# Reading a binding site on a VanZ family protein

A tryptophan, near the end of a leucine-rich helix, is the landmark of this site on a VanZ family protein from Shimia. The binder is an 89-residue minibinder with three helices.

Target sequence: MPLPKFTMPFLNRHRSVDAATLGLAALIAWLTLTPVSGPPPALSHIDKVYHLIAFGTLILPCALFSRERLTWFMVSALIFAGAIELIQPYVGRSGEWLDFVADGVGIGLGAWVGRAIHRITR

Starting binder: PPSGYYIKAAKIAALVAFALTAIIKMYEDDAKENGDDDDEDLEKFIRRLRRIRDDFRPSFFDNVEYIAEDDPEVAEPLLTVFRFLQRLL

Predicted complex (target, then binder):
Amino acid sequence: MPLPKFTMPFLNRHRSVDAATLGLAALIAWLTLTPVSGPPPALSHIDKVYHLIAFGTLILPCALFSRERLTWFMVSALIFAGAIELIQPYVGRSGEWLDFVADGVGIGLGAWVGRAIHRITR
Amino acid sequence: PPSGYYIKAAKIAALVAFALTAIIKMYEDDAKENGDDDDEDLEKFIRRLRRIRDDFRPSFFDNVEYIAEDDPEVAEPLLTVFRFLQRLL
Repeated sequence: MPLPKFTMPFLNRHRSVDAATLGLAALIAWLTLTPVSGPPPALSHIDKVYHLIAFGTLILPCALFSRERLTWFMVSALIFAGAIELIQPYVGRSGEWLDFVADGVGIGLGAWVGRAIHRITR
Repeated sequence: PPSGYYIKAAKIAALVAFALTAIIKMYEDDAKENGDDDDEDLEKFIRRLRRIRDDFRPSFFDNVEYIAEDDPEVAEPLLTVFRFLQRLL
């Protein structure tokens, strides 16, 4: 019986992580790139929370179920965050340096939360 | 009343609900494949996740219902995206 644990459940787990991460990335792009008036700058604190939650959530499936690829997913998520901030001026929204920082903090916190949950449930 | 605020809140709730649905499914699939169905701590954790997800689902629909009263053209795409994503999971 040649390693069925690594062959079947490992492959299915990675497919599920990839599908969930792609769905989350699409939702984040929809959230951040929709060309509508955003909240006023005086309410930008909630915007930073949304970025933190969104990108922390983006990294969670990988952090929980595909930890061997986590560094690659975190780098890819940072590139995605940077691309979003560069695209935002073209859809009538301002790209802000602090939004990118919130994205990065969110990715780091999501990875840390995923590690903590993994330790508790394993 | 700033409909942009409610649109962002609805989108975040949809994102969180989608993520929780996917994570719950992955834990359930792992439990079945690994024979951990009798792990009481895992079952408690999965139940807590389901409760959190179910709290976010009403929040999403409340925000979309509010948008639909003012801007029904915005509300319908939000509902369609949410339902489609739930079917994928």

The binder's first helix lies along a mostly nonpolar surface, with a salt bridge to target Asp47 near one end and others to Arg13 and Arg122 near the other. Its third helix touches that tryptophan, target Trp30. All structures and binding changes here are computed, and none was observed in an experiment. Each mutant is compared with the working design, the best so far.

## 1. Position 30 to glutamine

What happens when D30Q removes a charge from the first helix? The modelled interaction is essentially unchanged. Binder Asp30 forms salt bridges with target Arg13 and Arg122, whereas glutamine only grazes Phe65. Those bridges apparently contribute little, perhaps because water competes for the charges. The starting binder remains the working design.

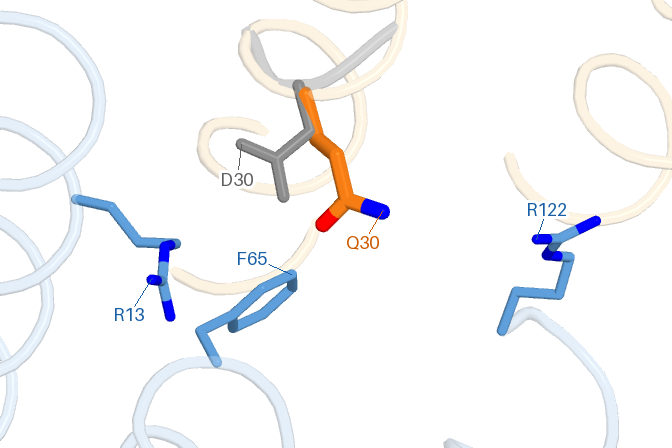
D30Q near target Arg13, Phe65 and Arg122, with the old side chain gray, the new one orange and target residues blue. Each close-up shows one of several predicted models, with close polar atoms joined by dashes; the discussion ignores those that don't recur across predictions.

## 2. Position 4 to tyrosine

What does G4Y do at the start of that helix? It is predicted to stabilize the complex greatly. Glycine hardly reaches target Ser37, but tyrosine packs against Val36, Pro40, Pro41 and Ile46 and hydrogen-bonds to Asp47. Aromatic rings sit well against prolines, and this one also offers a polar tip. Binder Lys8 and Ile12 gain contact with target Ile46, although some packing on Trp30 and Leu24 goes. G4Y is carried forward.

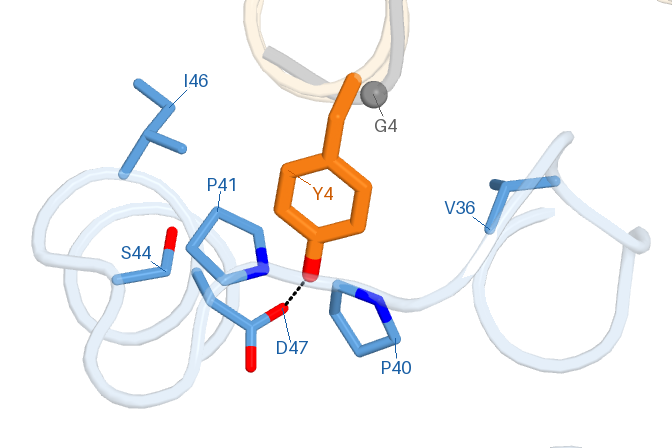
G4Y among target Val36, Pro40, Pro41, Ile46 and Asp47, with the old binder overlaid on the new pose.

## 3. Position 15 to isoleucine

Does L15I matter in the middle of the first helix? It makes no appreciable difference to predicted binding. Binder Leu15 nestles among target Leu27, Leu31, Tyr50 and Ala54. Isoleucine keeps these neighbors and adds Ile28, suggesting that either branching pattern fits at this size. Leucine stays.

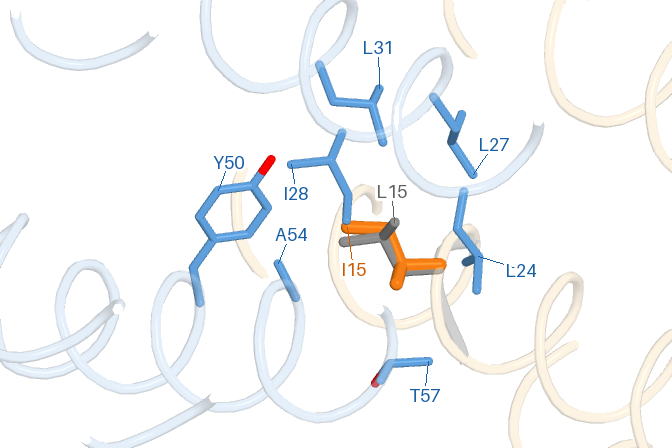
L15I among target Leu27, Ile28, Leu31, Tyr50 and Ala54.

## 4. Position 8 to glutamine

How does K8Q fare, one turn from the new tyrosine? This mutant is expected to be a stronger binder. Lysine packs on target Ile46 and Tyr50 and forms a salt bridge with Asp47. Glutamine keeps Ile46 and hydrogen-bonds to Asp47, possibly at a lower cost in shed water than a charged group pays. Binder Leu78 and Phe82 also settle on target Leu31, with Leu78 reaching Thr34. The working design is now G4Y/K8Q.

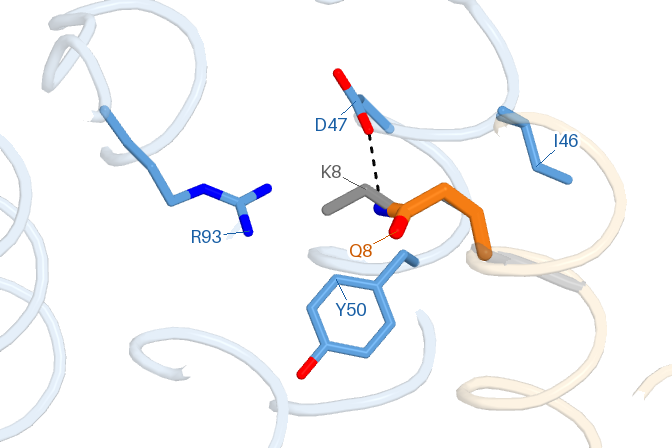
K8Q beside target Ile46, Asp47, Tyr50 and Arg93.

## 5. Position 4 to glycine

With glutamine in place, what does Y4G do? The modelled interaction gets much weaker. Packing on target Pro40 and Pro41 and the tyrosine's hydrogen bond to Asp47 give way to a backbone hydrogen bond with Ser37. The binder shifts, and its Gln8 and Ile12 leave target Ile46. Tyrosine seems to anchor this end of the helix, and it is retained.

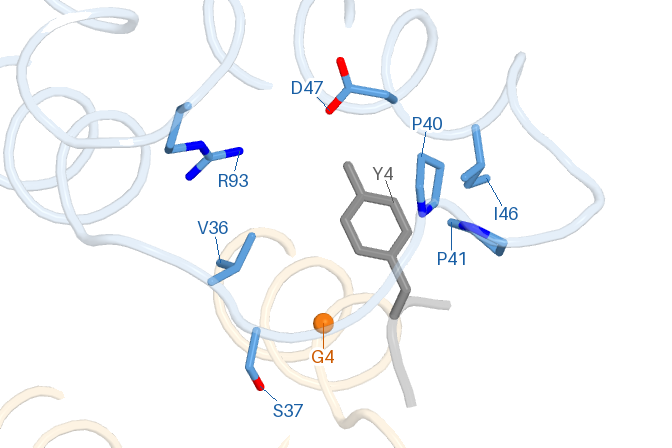
Y4G near target Ser37, Pro40, Pro41, Ile46 and Asp47.

## 6. Position 27 to alanine

What follows from Y27A, toward the far end of the first helix? It is expected to hurt. Both side chains touch target Phe65, but a methyl group presumably covers that ring less well than tyrosine does. Binder Ile23 gains contact with Phe65, while Leu78 and Phe82 lose their target contacts. Tyr27 stays.

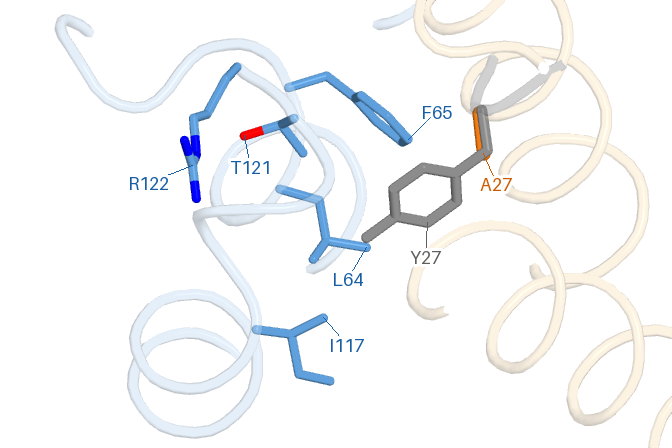
Y27A near target Leu64 and Phe65.

## 7. Position 85 to isoleucine

How does the third helix take L85I? The swap is predicted to destabilize the complex. Binder Leu85 rests on target Leu27, whereas isoleucine finds no lasting partner. Branching closer to the backbone probably costs it the necessary reach, so a swap tolerated at position 15 need not transfer. Leu85 is kept.

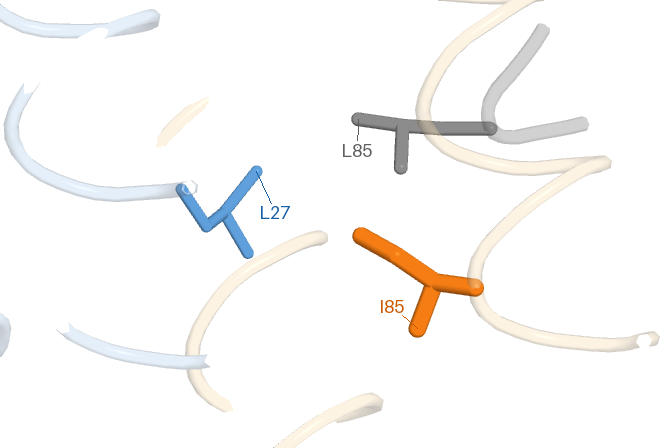
L85I and target Leu27, with the old binder overlaid on the new pose.

## 8. Position 11 to tyrosine

What about K11Y, in the first helix? This mutant is expected to be a far weaker binder. Lysine lies against target Leu31 and Tyr50 and hydrogen-bonds to the Leu31 backbone, despite the like charge of Arg93 nearby. Tyrosine packs on Trp30 and Leu31 but loses that bond. The binder shifts, taking its Gln8 and Ile12 off target Ile46. A slender, flexible donor appears to fit better here, and Lys11 remains.

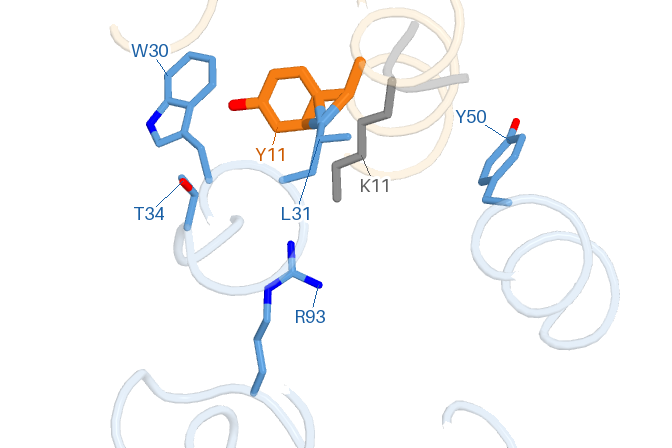
K11Y among target Trp30, Leu31, Tyr50 and Arg93.

## 9. Position 4 to leucine

Where does Y4L leave the design? It is expected to hurt, though less than glycine does. Leucine touches target Pro41 but misses Pro40 and cannot hydrogen-bond to Asp47. Nonpolar bulk seems to supply only part of what tyrosine offers, although this swap cannot separate the ring's contribution from the hydroxyl's. The working design keeps tyrosine.

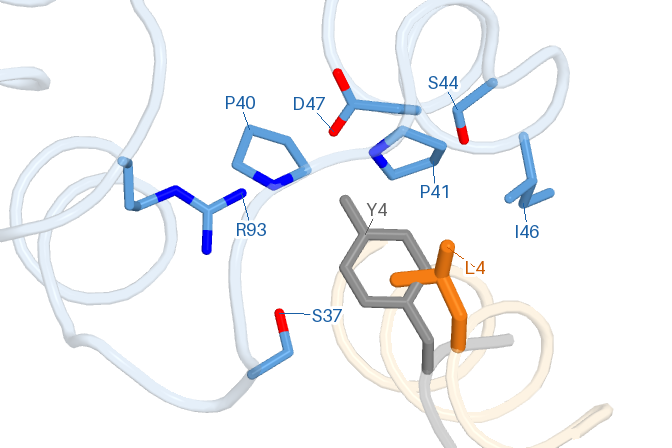
Y4L near target Pro40, Pro41 and Asp47.

## 10. Position 19 to leucine

What does A19L bring to the first helix? It is predicted to destabilize the complex severely. Binder Ala19 sits against target Leu24 and Thr57, while leucine contacts Thr57, Leu60 and Pro61. Binder Ile23 then loses target Leu60 and Leu64, and Ile12 loses Ile46. The larger side chain probably acts as a wedge where the helices need to lie close. Alanine stays.

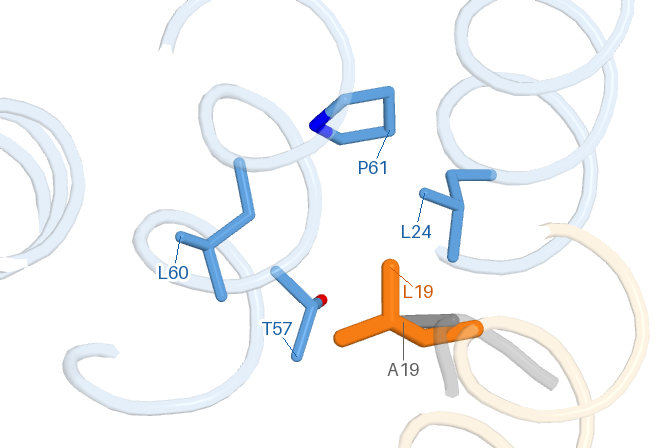
A19L among target Leu24, Thr57, Leu60 and Pro61.

## 11. Position 5 to isoleucine

And Y5I, next door to binder Tyr4? The modelled interaction weakens sharply. Tyr5 packs on target Ile46, which isoleucine scarcely brushes. The ring's reach may help enclose Ile46, though one diminished contact does not fully explain so large an effect. Tyr5 is retained.

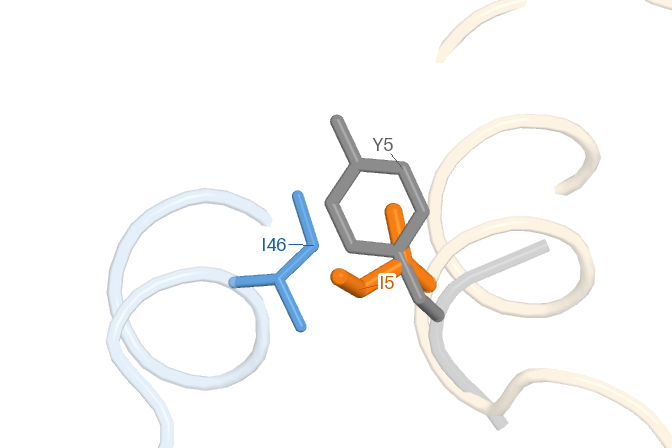
Y5I beside target Ile46.

## 12. Position 15 to lysine

How does the site respond to L15K? Predicted binding becomes far weaker. Leucine is surrounded by target Leu27, Ile28, Leu31, Tyr50 and Ala54. With lysine, the binder adopts a different pose, and the new side chain lies against target Phe100. The likely cause is the cost of burying a charge in the original nonpolar pocket. The swap is dropped.

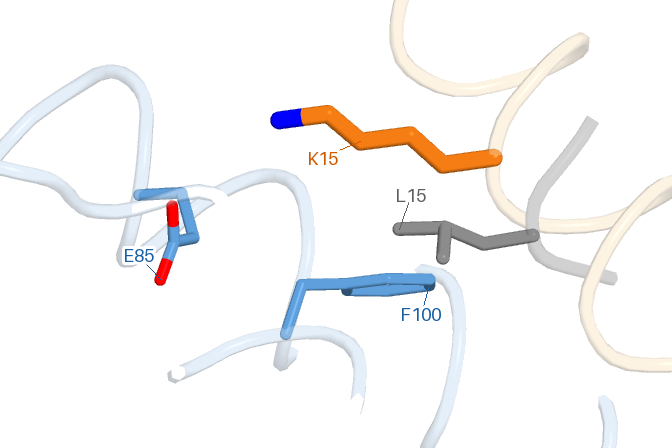
L15K with target Glu85 and Phe100, the old binder overlaid on the new pose.

## 13. Position 73 to methionine

What comes of E73M in the third helix? It is expected to hurt. Glutamate only skims target Ser37, and methionine only skims Thr34, so the added nonpolar surface finds little to cover. Binder Phe82 and Phe84 lose target Leu31 and Trp30, respectively, but other contacts form and no clear cause emerges. Glu73 remains.

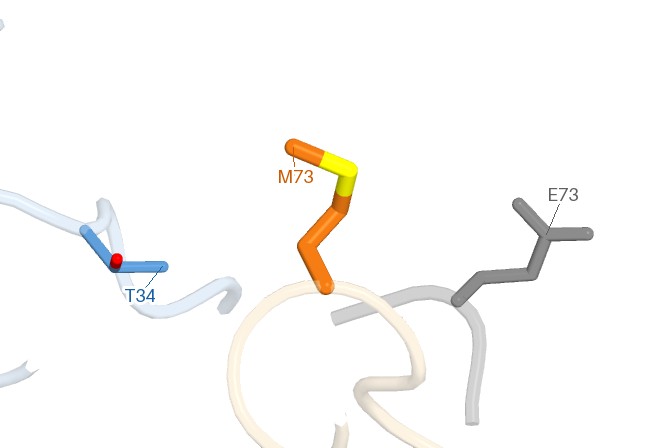
E73M near target Thr34, with the old binder overlaid on the new pose.

## 14. Position 22 to phenylalanine

How does A22F play out in the first helix? The mutant is expected to be a weaker binder. Alanine is just within reach of target Ala20, while phenylalanine packs on target Ala19 and Ala20. Meanwhile binder Ile12 loses target Ile46, and Phe84 loses Trp30. The ring may gain local contact at the expense of the wider fit. Ala22 is kept.

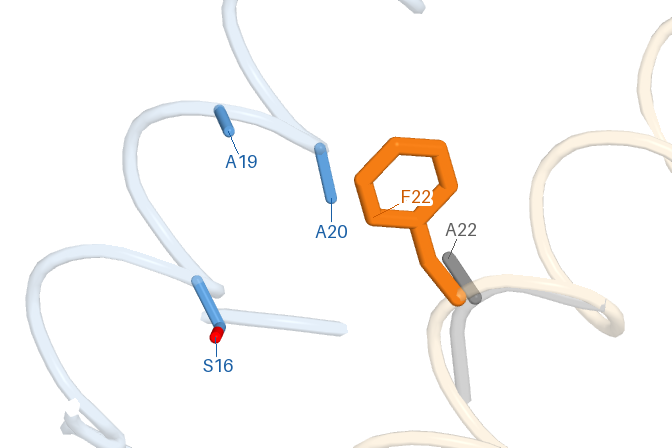
A22F beside target Ser16, Ala19 and Ala20.

## 15. Position 30 to glutamate

What changes with D30E? Predicted binding stays about level. Aspartate pairs with target Arg13, and the longer glutamate pairs with Arg122 instead. Together with the glutamine result, this suggests a tolerant position. Binder Leu78 and Phe82 lose their target contacts here too, so that loss alone is a poor explanation for other mutants' setbacks. Asp30 stays.

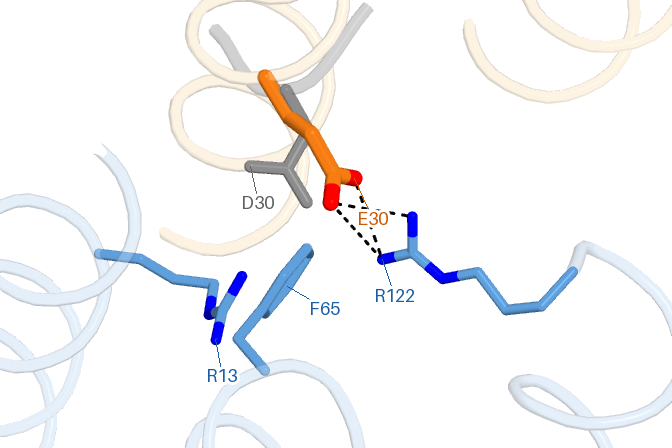
D30E near target Arg13, Phe65 and Arg122.

## 16. Position 8 to histidine

How does Q8H compare? The modelled interaction gets weaker. Histidine packs on target Ile46, Asp47 and Tyr50, but lacks glutamine's hydrogen bond to Asp47, and binder Tyr4 loses its bond to Asp47 as well. A rigid ring seems less able than a flexible amide to satisfy this polar spot. Glutamine is retained.

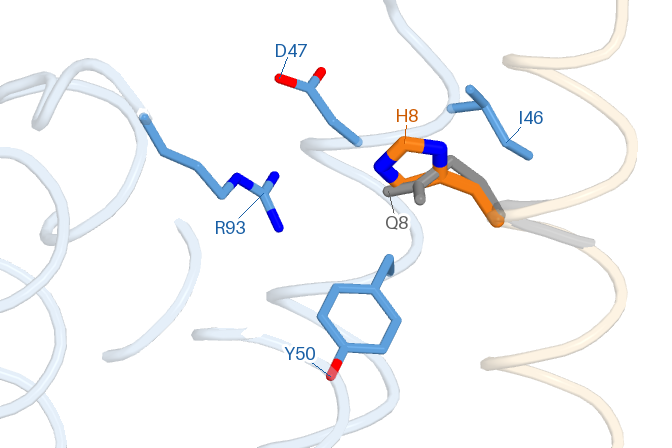
Q8H beside target Ile46, Asp47 and Tyr50.

## 17. Position 15 to phenylalanine

What is the effect of L15F? It is predicted to destabilize the complex strongly. The ring keeps most of leucine's neighbors, trading target Tyr50 for Leu24 and Thr57. However, binder Tyr4 and Gln8 both lose their hydrogen bonds to target Asp47, and Gln8 leaves Ile46. Overfilling this pocket probably disturbs the helix several turns away. Leu15 remains.

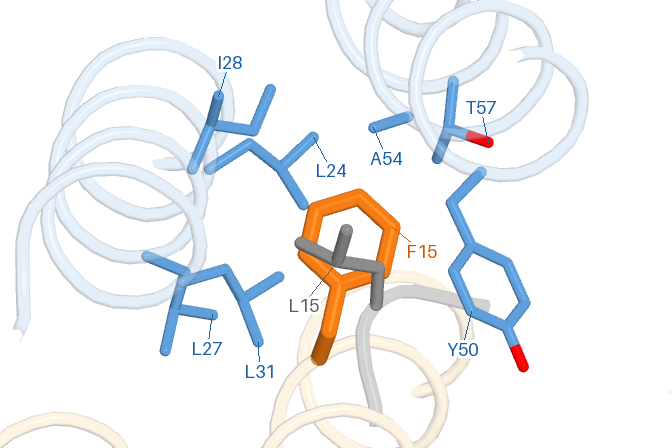
L15F among target Leu24, Leu27, Ile28, Leu31, Tyr50, Ala54 and Thr57.

## 18. Position 81 to leucine

What does V81L do in the third helix? The swap is expected to hurt. Valine rests on target Trp30. Leucine also reaches target Leu31, but binder Leu78 loses that same partner. The longer side chain may simply crowd out its neighbor. Val81 is kept.

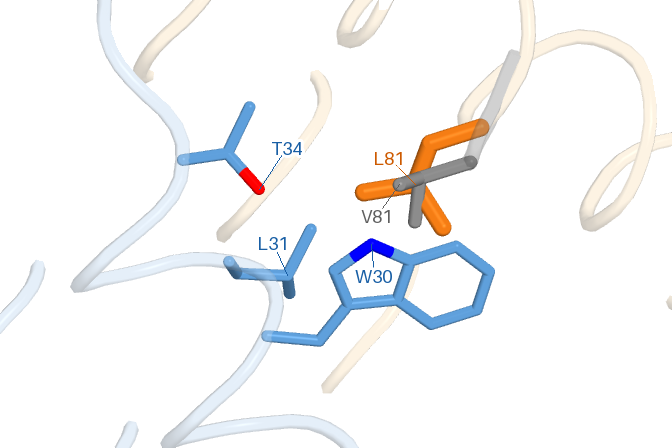
V81L near target Trp30, Leu31 and Thr34.

## 19. Position 74 to glutamate

How does V74E fare, earlier in that helix? Predicted binding is weaker. Valine packs on target Ser37, and their backbones share a hydrogen bond. Glutamate also packs there and hydrogen-bonds to both the serine and its backbone. These contacts do not explain the decline, though drawing a charge out of water may cost more than the bonds repay. Val74 stays.

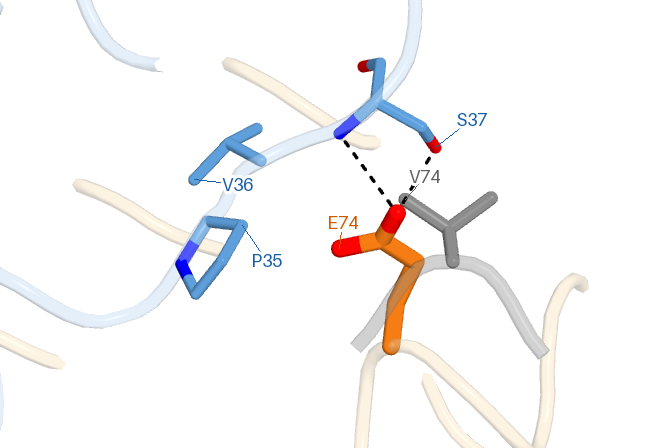
V74E beside target Pro35, Val36 and Ser37, with the old binder overlaid on the new pose.

## The resulting design

The best design overall is G4Y/K8Q. It is predicted to bind far more strongly than the starting binder, and its interface is modelled with confidence.

Final binder: PPSYYYIQAAKIAALVAFALTAIIKMYEDDAKENGDDDDEDLEKFIRRLRRIRDDFRPSFFDNVEYIAEDDPEVAEPLLTVFRFLQRLL

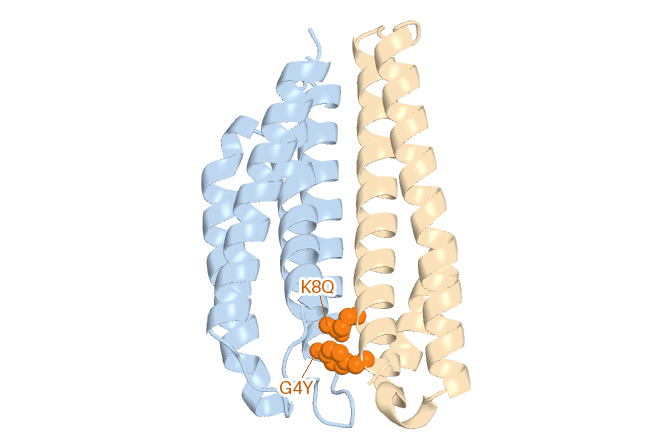
The whole final complex, with the target pale blue, the binder pale orange and the side chains that differ from the start as orange spheres.

## What this target wants

The predictions favor a first helix anchored near its start. Binder Tyr4 covers target Pro40 and Pro41 and shares Asp47 with the neutral amide of Gln8. Tyr5 and Ile12 pack on target Ile46, and a flexible Lys11 reaches the backbone of target Leu31.

Along the middle, they favor a snug nonpolar fit: leucine or isoleucine at binder position 15, alanine at 19 and 22, and the tyrosine ring at 27 against target Phe65. The third helix does best with Val74, Val81 and Leu85 facing target Ser37, Trp30 and Leu27, respectively. Binder position 30 accepts aspartate, glutamate or glutamine.

The models argue against burying a charge at position 15, adding bulk at 15, 19, 22 or 81, placing a ring at 8 or 11, and shrinking the tyrosines at 4, 5 and 27. On this surface, a new contact is no guarantee of stronger predicted binding, especially when it disturbs the packing on target Ile46 or the hydrogen bonds to Asp47.